# Side-chain changes in a nanobody designed against an oxidoreductase

The target is an NAD(P)H-dependent oxidoreductase from Eubacteriales incertae sedis.

Target sequence, possibly a single domain: MNILVLNASPKGKNSATVQTALYLQALHPEHTFTFLPVGQRIKSYESDFTPVRQALEQADLVLFCYPVYTFIAPYQLHRLMELIAADGVDLSGKFASQITTSKHFYDVTAHRYVEENCLDFGMKVIRGLSADMEDLLQEKGQQEARMFFDQLIFSCAHGPFVTPSPKAPHHPPRLYQSSLSPRSQKPGER

Starting nanobody, numbered sequentially along the chain: QVQLQESGGGLVQAGGSLRLSCAASGSFYSIIEMGWYRQAPGKQRELVAAIYSGGIAEYANSVKGRFTISRDNAANTVYLQMNSLKPEDTAVYYCNVDVVTRSLLSYDYWGQGTQVTVSS

Co-folded model of the target and the binder:
């Protein structure tokens, strides 16, 4: 498969999520991985989205890699989603998943946000990996990454995956009434 | 350790062409990105073009349609074909390579720089 890793980390190349993706690349030479430094290049991509559009068009599977410092995704990931939507690139039938790190394992809202945007893009969505930032150096974290990727590739071929709702008018989710108010918290020190 | 060998700069008249090359050698796991930056006197270093492992290219707005970046993955070499050169393209051009070590850490390596001078 052609796998596109969109590194939306503001810290760039040495983020734990990108190191996880590099680890998976090293174990799977049968797949082609392409890495784009979206977090570090987001302003360039605001000016010219062409490199991201071309990479998205060529991908079979898109992996969004980003940290969750609080309960929400970083600005760079939110901006990436807005740019994909504004560009209008056709992502129908492509697979989407994600790899995140969180100090508190509270990234459920961020995962939902990415999943819902990818469904709006027409993508087939597969459950992501939520990892502890320090676990990749340990056998447990490496095992979780391997199991995640094996399940991800299996799901691309055989399911399960979530498909977009067919062509009905889209309504905003009503879930905001039942939980903590979404609160933007500034990212921690980088 | 990674070493970068740059070549291809020089003096050219406006409207002319040059081809830069940069070969990476040494011990590493992979190369995610290769590219060219430039710095004119009194200005900050700026991205000119980058090419990713999947062959996707990125260009500064000022060079689109005139410059073409390409990559030979077997030779770990990046090329910049510069056509329709303008006096504004006069700068020192630096090769930049994003190298992944066997410890899966990324580091930027920079070439020594190659002068490109475009006369009017």
């Amino acid at each position: 498969m052609n796998i596109l890793v969109l590194n939306a980390s503001p810290k760039g190349k040495n983020s734990a999520t990108v190191q996880t993706a590099l680890y998976l690349q090293a174990l799977h030479p049968e797949h082609t991985f392409t890495f784009l430094p979206v977090g570090q290049r987001i302003k360039s991509y605001e000016s010219d989205f062409t490199p991201v559009r071309q990479a998205l068009e060529q991908a079979d599977l898109v992996l969004f890699c980003y940290p969750v410092y609080t309960f929400i995704a970083p600005y760079q990931l939110h901006r990436l989603m807005e740019l994909i939507a504004a560009d209008g690139v056709d992502l129908s039938g492509k697979f989407a998943s994600q790899i995140t790190t969180s100090k508190h394992f509270y990234d459920v809202t961020a995962h939902r946000y990415v999943e819902e945007n990818c469904l709006d893009f027409g993508m087939k969505v597969i459950r992501g990996l939520s990892a502890d930032m320090e676990d990749l150096l340990q056998e447990k974290g490496q095992q979780e990454a391997r199991m995640f990727f094996d399940q991800l590739i299996f799901s691309c071929a055989h399911g399960p995956f979530v498909t977009p709702s067919p062509k009905a008018p889209h309504h905003p989710p009503r879930l905001y009434q039942s939980s903590l108010s979404p609160r933007s918290q500034k990212p921690g020190e980088r | 350790q990674v070493q970068l060998q740059e070549s291809g700069g020089g003096l050219v008249q406006a409207g002319g062409s040059l081809r830069l090359s940069c070969a990476a050698s040494g011990s590493f796991y992979s190369i995610i990105e290769m590219g060219w930056y430039r710095q004119a006197p009194g200005k900050q270093r700026e991205l000119v073009a980058a090419i990713y492992s999947g062959g996707i290219a990125e260009y500064a707005n000022s060079v689109k349609g005139r410059f073409t970046i390409s990559r030979d993955n077997a030779a770990n070499t990046v090329y910049l074909q510069m056509n329709s050169l303008k006096p504004e393209d006069t700068a020192v051009y630096y090769c930049n390579v994003d190298v992944v070590t066997r410890s899966l850490l990324s580091y930027d390596y920079w070439g020594q720089g190659t002068q490109v001078t475009v006369s009017s």

All structures and binding effects described here come from computational prediction, not laboratory measurement.

## Trial 1: I32→L

The binder's I32, in CDR1, packs against F35 on a target strand. Computed against the starting design, I32→L is positive for binding, and the variant becomes the current lead.

Leucine keeps the contact with F35 and also reaches L22 on a target helix. It is the same size as isoleucine but branches farther from the backbone, which probably lets it bridge these hydrophobic residues.

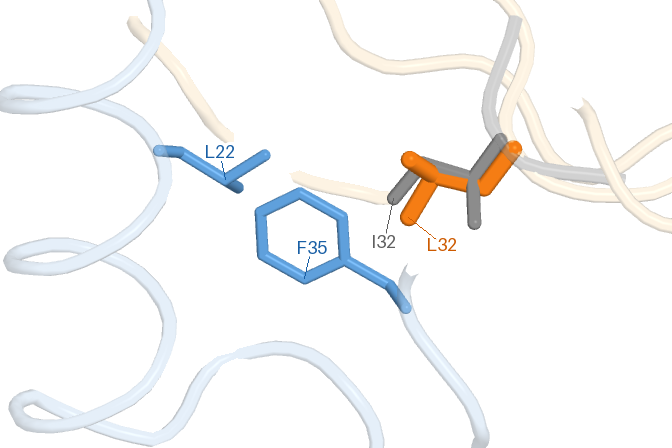
I32→L beside target L22 and F35, with the old side chain gray, the new one orange and target residues blue. Only one of the repeated predictions is pictured each time, with dashes for its possible hydrogen bonds; the discussion ignores those that don't recur across predictions.

## Trial 2: S53→P/S106→I

In CDR2, S53 only grazes target F33. In CDR3, S106 lies against target K13 and hydrogen-bonds through its backbone to target N14. With S53→P/S106→I in place, predicted binding is far weaker than for the current lead, which is retained.

The variant has no reliably modelled binding position. A branched, nonpolar isoleucine may fit poorly against the polar K13–N14 loop, but this trial cannot separate its effect from the proline's.

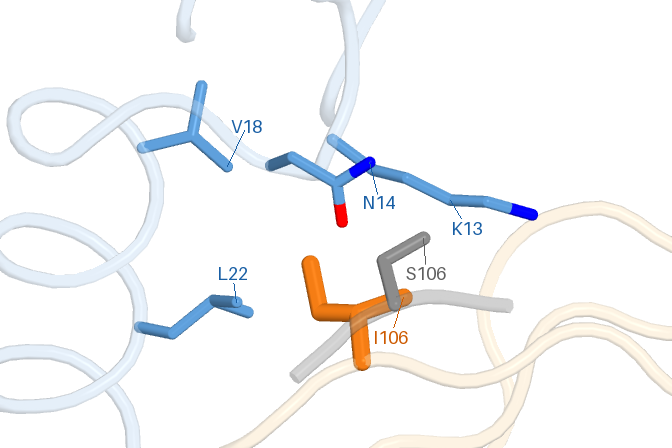
S106→I near target K13, N14, V18 and L22.

## Trial 3: Y29→G/L105→M

Y29 of CDR1 rests on target A26 and hydrogen-bonds to its backbone, while L105 of CDR3 brushes target N14 and Q19. Y29→G/L105→M is predicted to disfavor binding strongly, and neither mutation is kept.

The prediction settles on no convincing complex. Glycine removes the side chain that covered A26 and may loosen CDR1, although the methionine could also contribute.

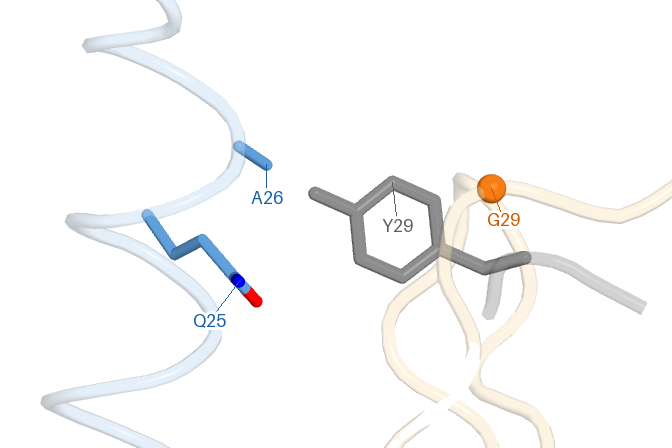
Y29→G near target Q25 and A26.

## Trial 4: Y52→W

The CDR2 residue Y52 packs against L36 and P37 of the target strand and hydrogen-bonds to target R41 and Y45. Y52→W leaves the binder's predicted hold far looser than the current lead's, so tyrosine stays.

The variant cannot be placed on the target with confidence. Tryptophan is also aromatic, but its fused rings are probably too wide for the space between the strand and the neighboring helix.

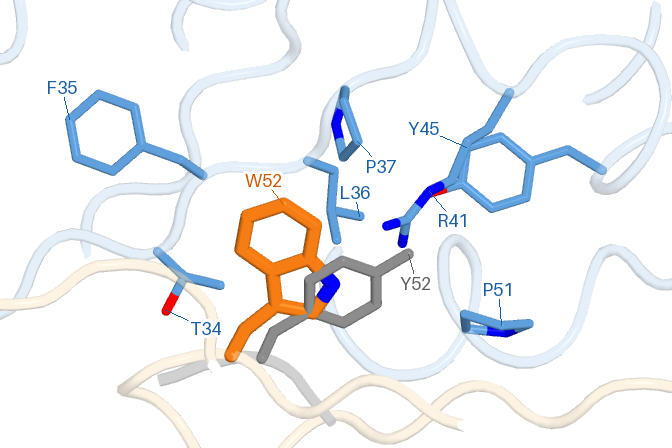
Y52→W among target T34, F35, L36, P37, R41, Y45 and P51.

## Trial 5: L32→F

The binder's L32 bridges target L22 and F35. Computed against the current lead, L32→F is strongly negative for binding, and leucine remains.

No dependable binding arrangement emerges. Since isoleucine and leucine both fit here, the larger, rigid ring may overfill the site. Hydrophobic character alone does not appear sufficient.

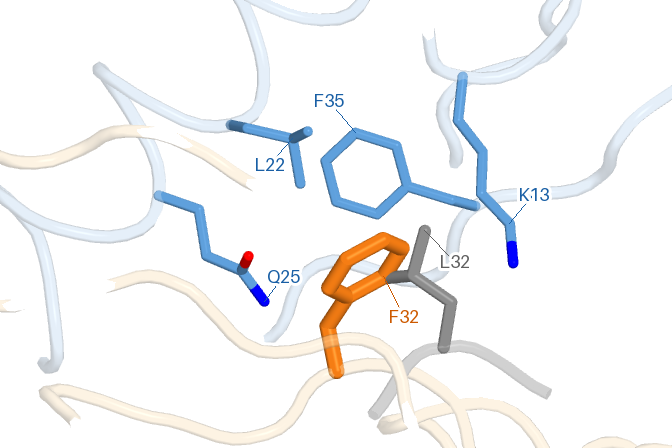
L32→F near target K13, L22, Q25 and F35.

## Trial 6: G54→A/I56→A

Within CDR2, G54 skims target T34 and Q58, and I56 packs along a target helix at P51, Q54 and A55. With G54→A/I56→A in place, binding is expected to be much weaker, and the current lead stands.

The modelled placement becomes uncertain. Shortening I56 would remove nonpolar surface from the helix, while a methyl group at 54 could crowd the target or strain the loop. Either might account for the loss.

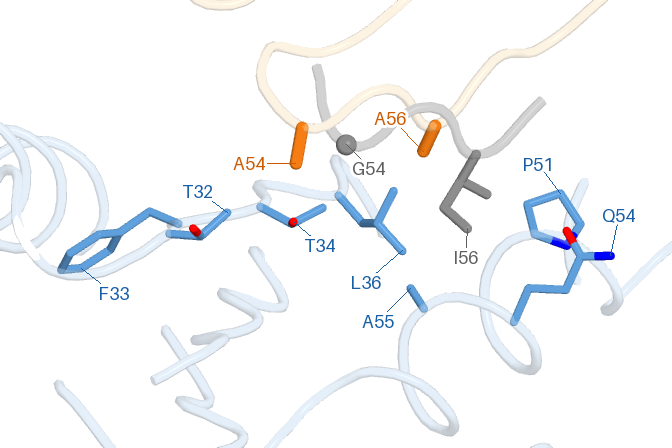
G54→A/I56→A near target T32, F33, T34, L36, P51, Q54 and A55.

## Trial 7: Y29→M/L104→W

Y29 packs on and hydrogen-bonds to target A26, and L104 of CDR3 lies against L22 and Y23 on the same helix. Y29→M/L104→W disfavors binding in the prediction, and the pair is dropped.

Tryptophan spreads across target Q19, L22, Y23 and A26, whereas methionine finds no stable contact. The broader footprint at 104 may fail to repay the loss at 29, or may carry a cost of its own.

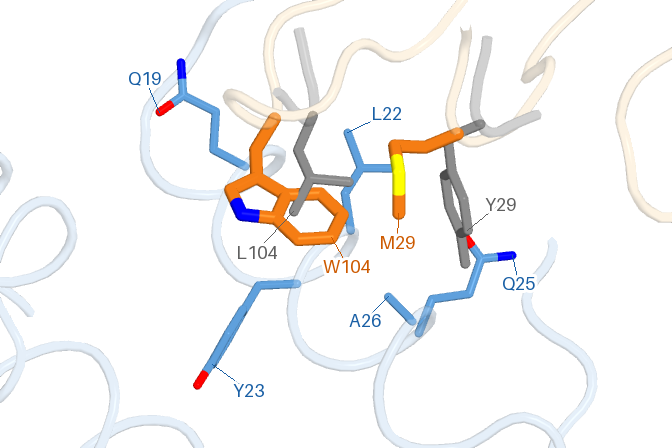
Y29→M/L104→W along target Q19, L22, Y23, Q25 and A26.

## Trial 8: Y52→P/Y107→G

The binder's Y52 engages target L36, P37, R41 and Y45, while Y107 in CDR3 has no persistent contact with the target. Y52→P/Y107→G leaves the computed hold much looser, and the current lead is unchanged.

No credible bound position is found. Proline cannot supply the flat ring that covers L36 and P37, and it constrains the backbone. Glycine at 107 may also make CDR3 too flexible.

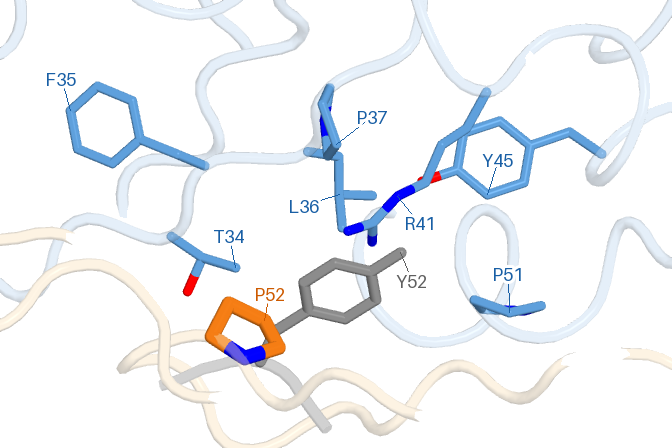
Y52→P among target T34, F35, L36, P37, R41, Y45 and P51.

## Trial 9: Y29→G/L32→T/S53→F/S106→Q

These mutations span the three binding loops. The binder's Y29 meets target A26, L32 bridges L22 and F35, S53 grazes F33, and S106 engages K13 and N14. Computed against the current lead, the combination is strongly negative for binding and is discarded.

Its placement on the target is unresolved. The smaller, more polar threonine at 32 and the missing side chain at 29 are plausible liabilities, but no single cause can be assigned.

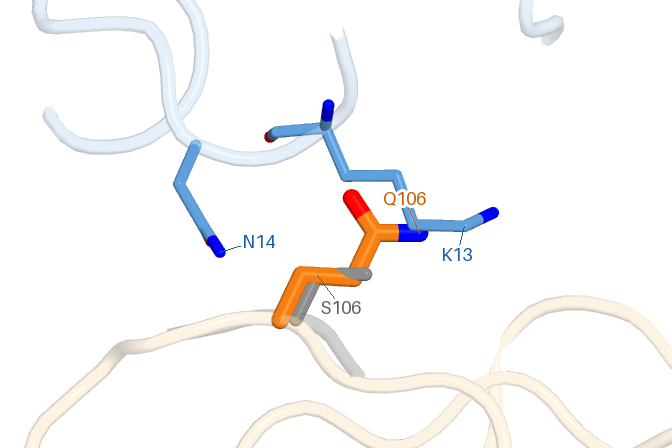
S106→Q beside target K13 and N14, with the variant laid onto the earlier design's pose.

## Trial 10: Y29→R/Y52→F/A57→T/Y107→E

The binder's Y29 packs and hydrogen-bonds at target A26, and Y52 combines packing on L36 and P37 with hydrogen bonds to R41 and Y45. A57 of CDR2 lightly touches target P51, and Y107 has no steady partner. With all four mutations in place, predicted binding is stronger, and this variant becomes the current lead.

R29 still packs on A26 but makes no hydrogen bond there. F52 keeps the packing on L36 and P37 and gives up the hydroxyl's bonds, while the binder's E58 gains a hydrogen bond to target Y45. T57 grazes P51 and Q54, and E107 has no lasting contact.

No one mutation can be credited. Still, the tyrosine hydrogen bonds appear dispensable in this setting, where the packing survives.

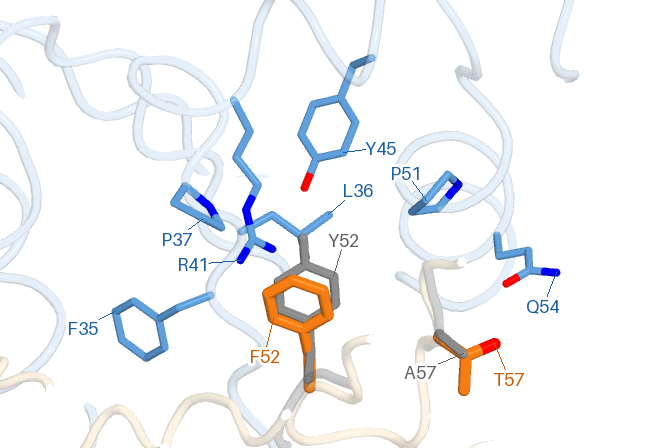
Y52→F/A57→T near target F35, L36, P37, R41, Y45, P51 and Q54.

## Trial 11: L32→V

In the current lead, L32 still packs between target L22 and F35. L32→V is predicted to disfavor binding strongly, so leucine is kept.

Valine touches F35 but no longer reaches L22, and the binder's D98 loses its packing against target K13. With phenylalanine apparently too large and valine too short, this site seems to select for leucine's length and shape.

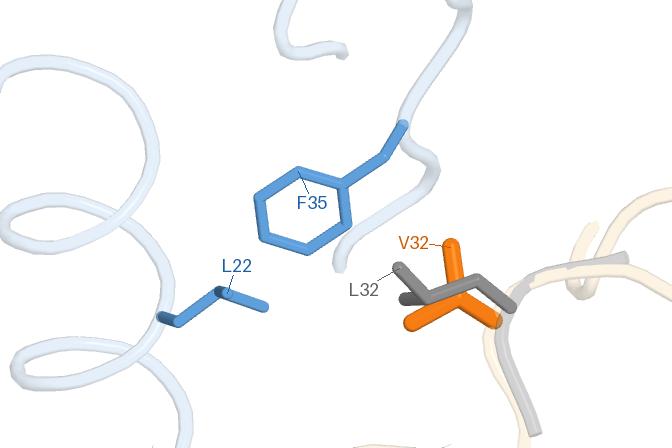
L32→V beside target L22 and F35.

## Trial 12: E33→G/D98→E/L104→F/L105→R

E33 of CDR1 forms a salt bridge with target R41. In CDR3, D98 packs against and pairs with target K13, L104 rests on Y23, and L105 brushes N14 and Q19. The four mutations leave the predicted hold looser than the current lead's, and none is carried forward.

G33 loses its contact, E98 touches K13 without a salt bridge, and the binder's R29 comes off A26. Meanwhile, F104 packs on target L22, Y23 and A26 and makes a backbone hydrogen bond to Q19. R105 stays peripheral, and S106 gains a hydrogen bond to the K13 backbone. The losses, perhaps especially the bridge to R41, seem to outweigh these additions.

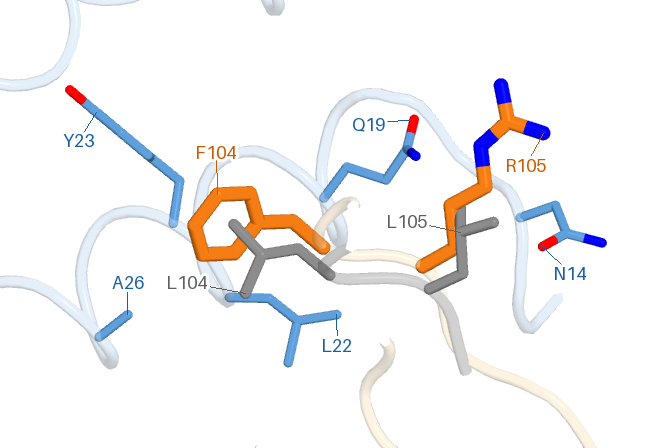
L104→F/L105→R near target N14, Q19, L22, Y23 and A26.

## Trial 13: D98→S/D108→N

The CDR3 residues D98 and D108 each form a salt bridge with target K13. Computed against the current lead, D98→S/D108→N is about flat for binding, and the aspartates are retained.

S98 makes no steady contact and N108 only skims K13, so both bridges disappear at little predicted cost. Charge pairs on a loop may gain little over interacting with water, which suggests that some salt bridges are optional.

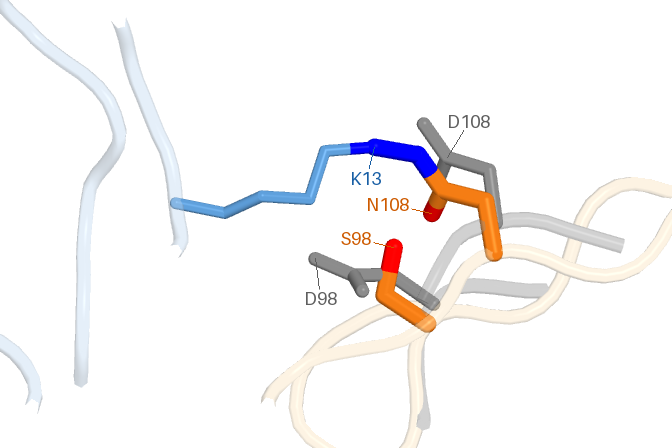
D98→S/D108→N beside target K13.

## Trial 14: S30→N/S53→P

S30 of CDR1 has no stable target contact, while S53 in the current lead hydrogen-bonds to the backbone of target F33. With S30→N/S53→P in place, predicted binding is stronger, and the variant takes over as the current lead.

N30 grazes target Q25, and P53 loses the hydrogen bond, only brushing F33 and T34. Elsewhere, the binder's I56 gains packing on target Q58, and L104 on A26. Proline may steady CDR2 in a favorable shape, although its contribution is not isolated. Its acceptance here casts suspicion on S106→I in trial 2, allowing for the different background.

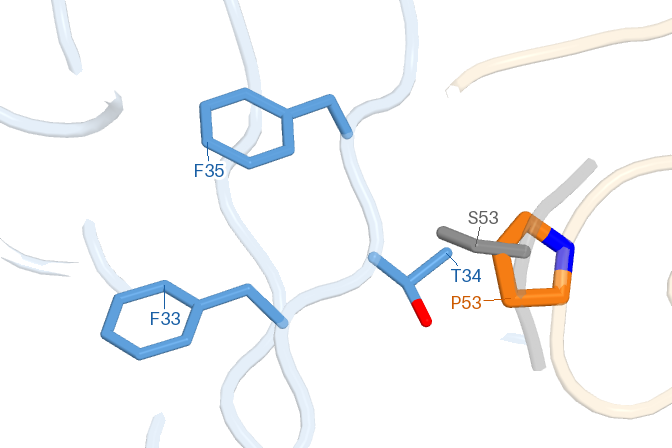
S53→P beside target F33, T34 and F35.

## Trial 15: L105→F

The binder's L105 makes only glancing contact with target N14, Q19 and L22. L105→F has a roughly neutral predicted influence on binding, and the current lead stands.

The ring packs against N14 and Q19. Both are polar, so covering them with more hydrophobic surface probably earns little.

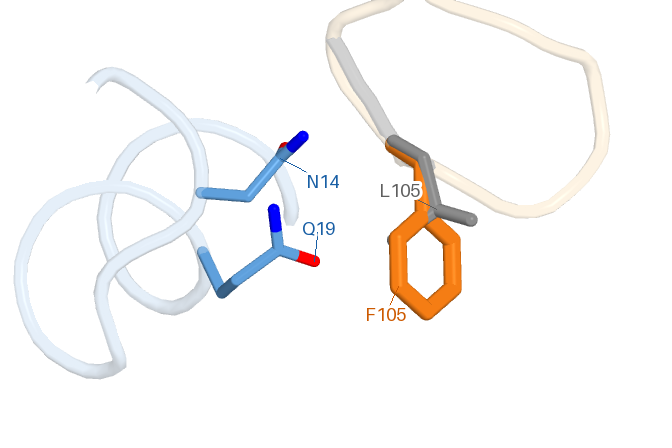
L105→F beside target N14 and Q19.

## Trial 16: L105→R

The same leucine, skimming target N14, Q19 and L22, is now exchanged for a charged residue. L105→R leaves the predicted hold about as it was, and leucine stays.

Arginine packs on N14 without forming a salt bridge. Similar results for aliphatic, aromatic and charged side chains suggest a permissive position at the rim of the interface.

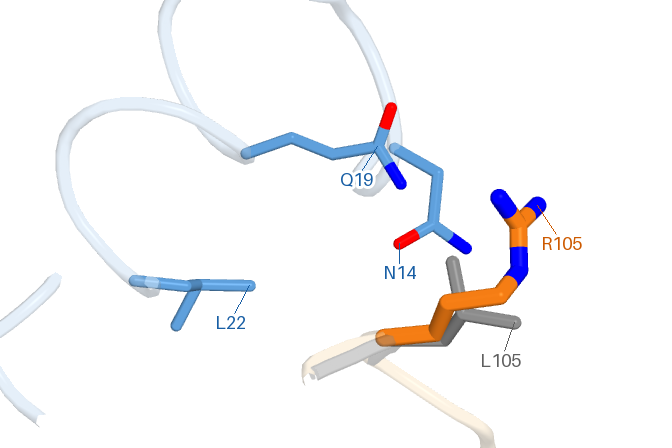
L105→R near target N14, Q19 and L22.

## Trial 17: E33→D/D108→G

The binder's E33 pairs with target R41, and D108 both packs against and pairs with target K13. Computed against the current lead, E33→D/D108→G is strongly negative for binding and is set aside.

The complex is no longer modelled with confidence. Aspartate keeps the charge at 33 but may fall short of R41. However, the variant with glycine at 33 still had a defined binding position, so lost reach may be only part of the explanation. Since losing the charge at 108 was tolerated in trial 13, glycine there may instead disturb the shape of CDR3.

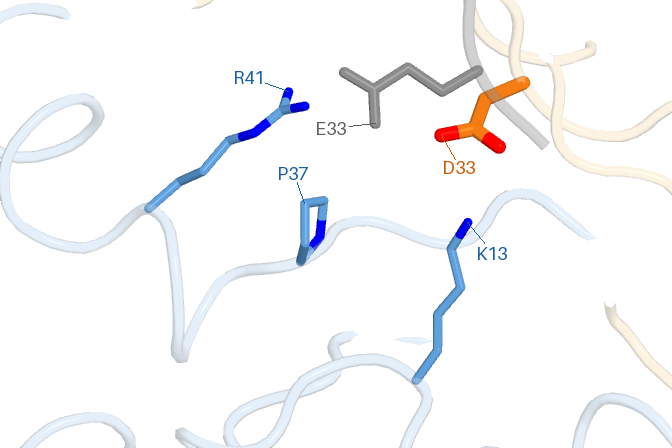
E33→D near target K13, P37 and R41.

## Trial 18: N30→R/L105→F

The binder's N30 lightly touches target Q25, and L105 brushes N14, Q19 and L22. With N30→R/L105→F in place, predicted binding is far weaker, and the current lead is kept.

R30 packs on Q25, and F105 on Q19. Because L105→F alone is neutral in this same lead, the loss points to N30→R, by itself or in combination. The contacts do not explain why.

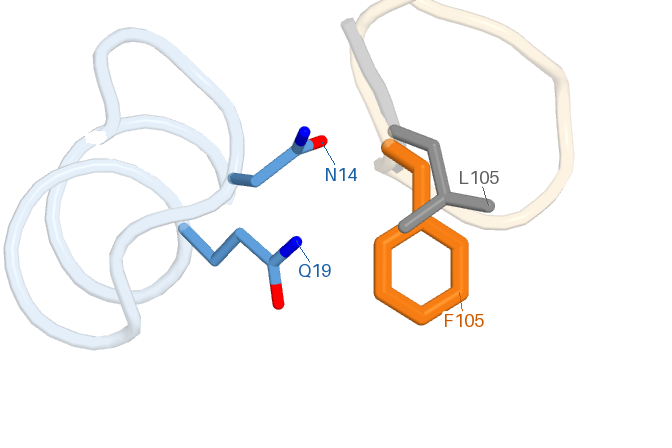
L105→F beside target N14 and Q19.

## The resulting design

The best design is the one from trial 14, carrying Y29→R/S30→N/I32→L/Y52→F/S53→P/A57→T/Y107→E. It is predicted to bind far better than the starting nanobody, and its interface is modelled with confidence.

Final sequence: QVQLQESGGGLVQAGGSLRLSCAASGSFRNILEMGWYRQAPGKQRELVAAIFPGGITEYANSVKGRFTISRDNAANTVYLQMNSLKPEDTAVYYCNVDVVTRSLLSEDYWGQGTQVTVSS

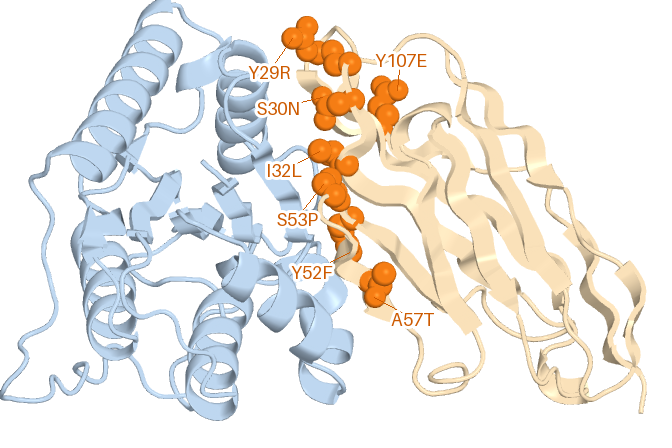
The whole final complex, with the target pale blue, the binder pale orange and side chains that differ from the start shown as orange spheres.

## What this target wants from a binder

The predictions favor closely fitted hydrophobic side chains. The clearest case is leucine at binder position 32, bridging target L22 and F35. Position 52 suits a single aromatic ring, phenylalanine or tyrosine, over target L36 and P37. The favored design also keeps I56 along the target helix from P51 to Q58, V100 on L22, and R29 and L104 on A26. G54 and P53 accompany these contacts in CDR2, though neither is tested alone.

Among polar contacts, the predictions favor keeping E33, which joins the binder's E58 and Y37 around target R41, and S106 against the target's K13–N14 loop. Support for both comes only from combined mutations. The framework residues N61 and K64 meet target S47 and D48 but are never varied. The salt bridges to K13 appear optional, and position 105 accepts varied chemistry.

The predictions argue most directly against valine or phenylalanine at 32 and tryptophan at 52, and less directly against arginine at 30. Variants that introduce glycine at 29, 33, 107 or 108, or enlarge the side chain at 104, also fare worse, always alongside other changes. On this surface, predicted binding seems to depend more on fit at a few positions than on added contact area.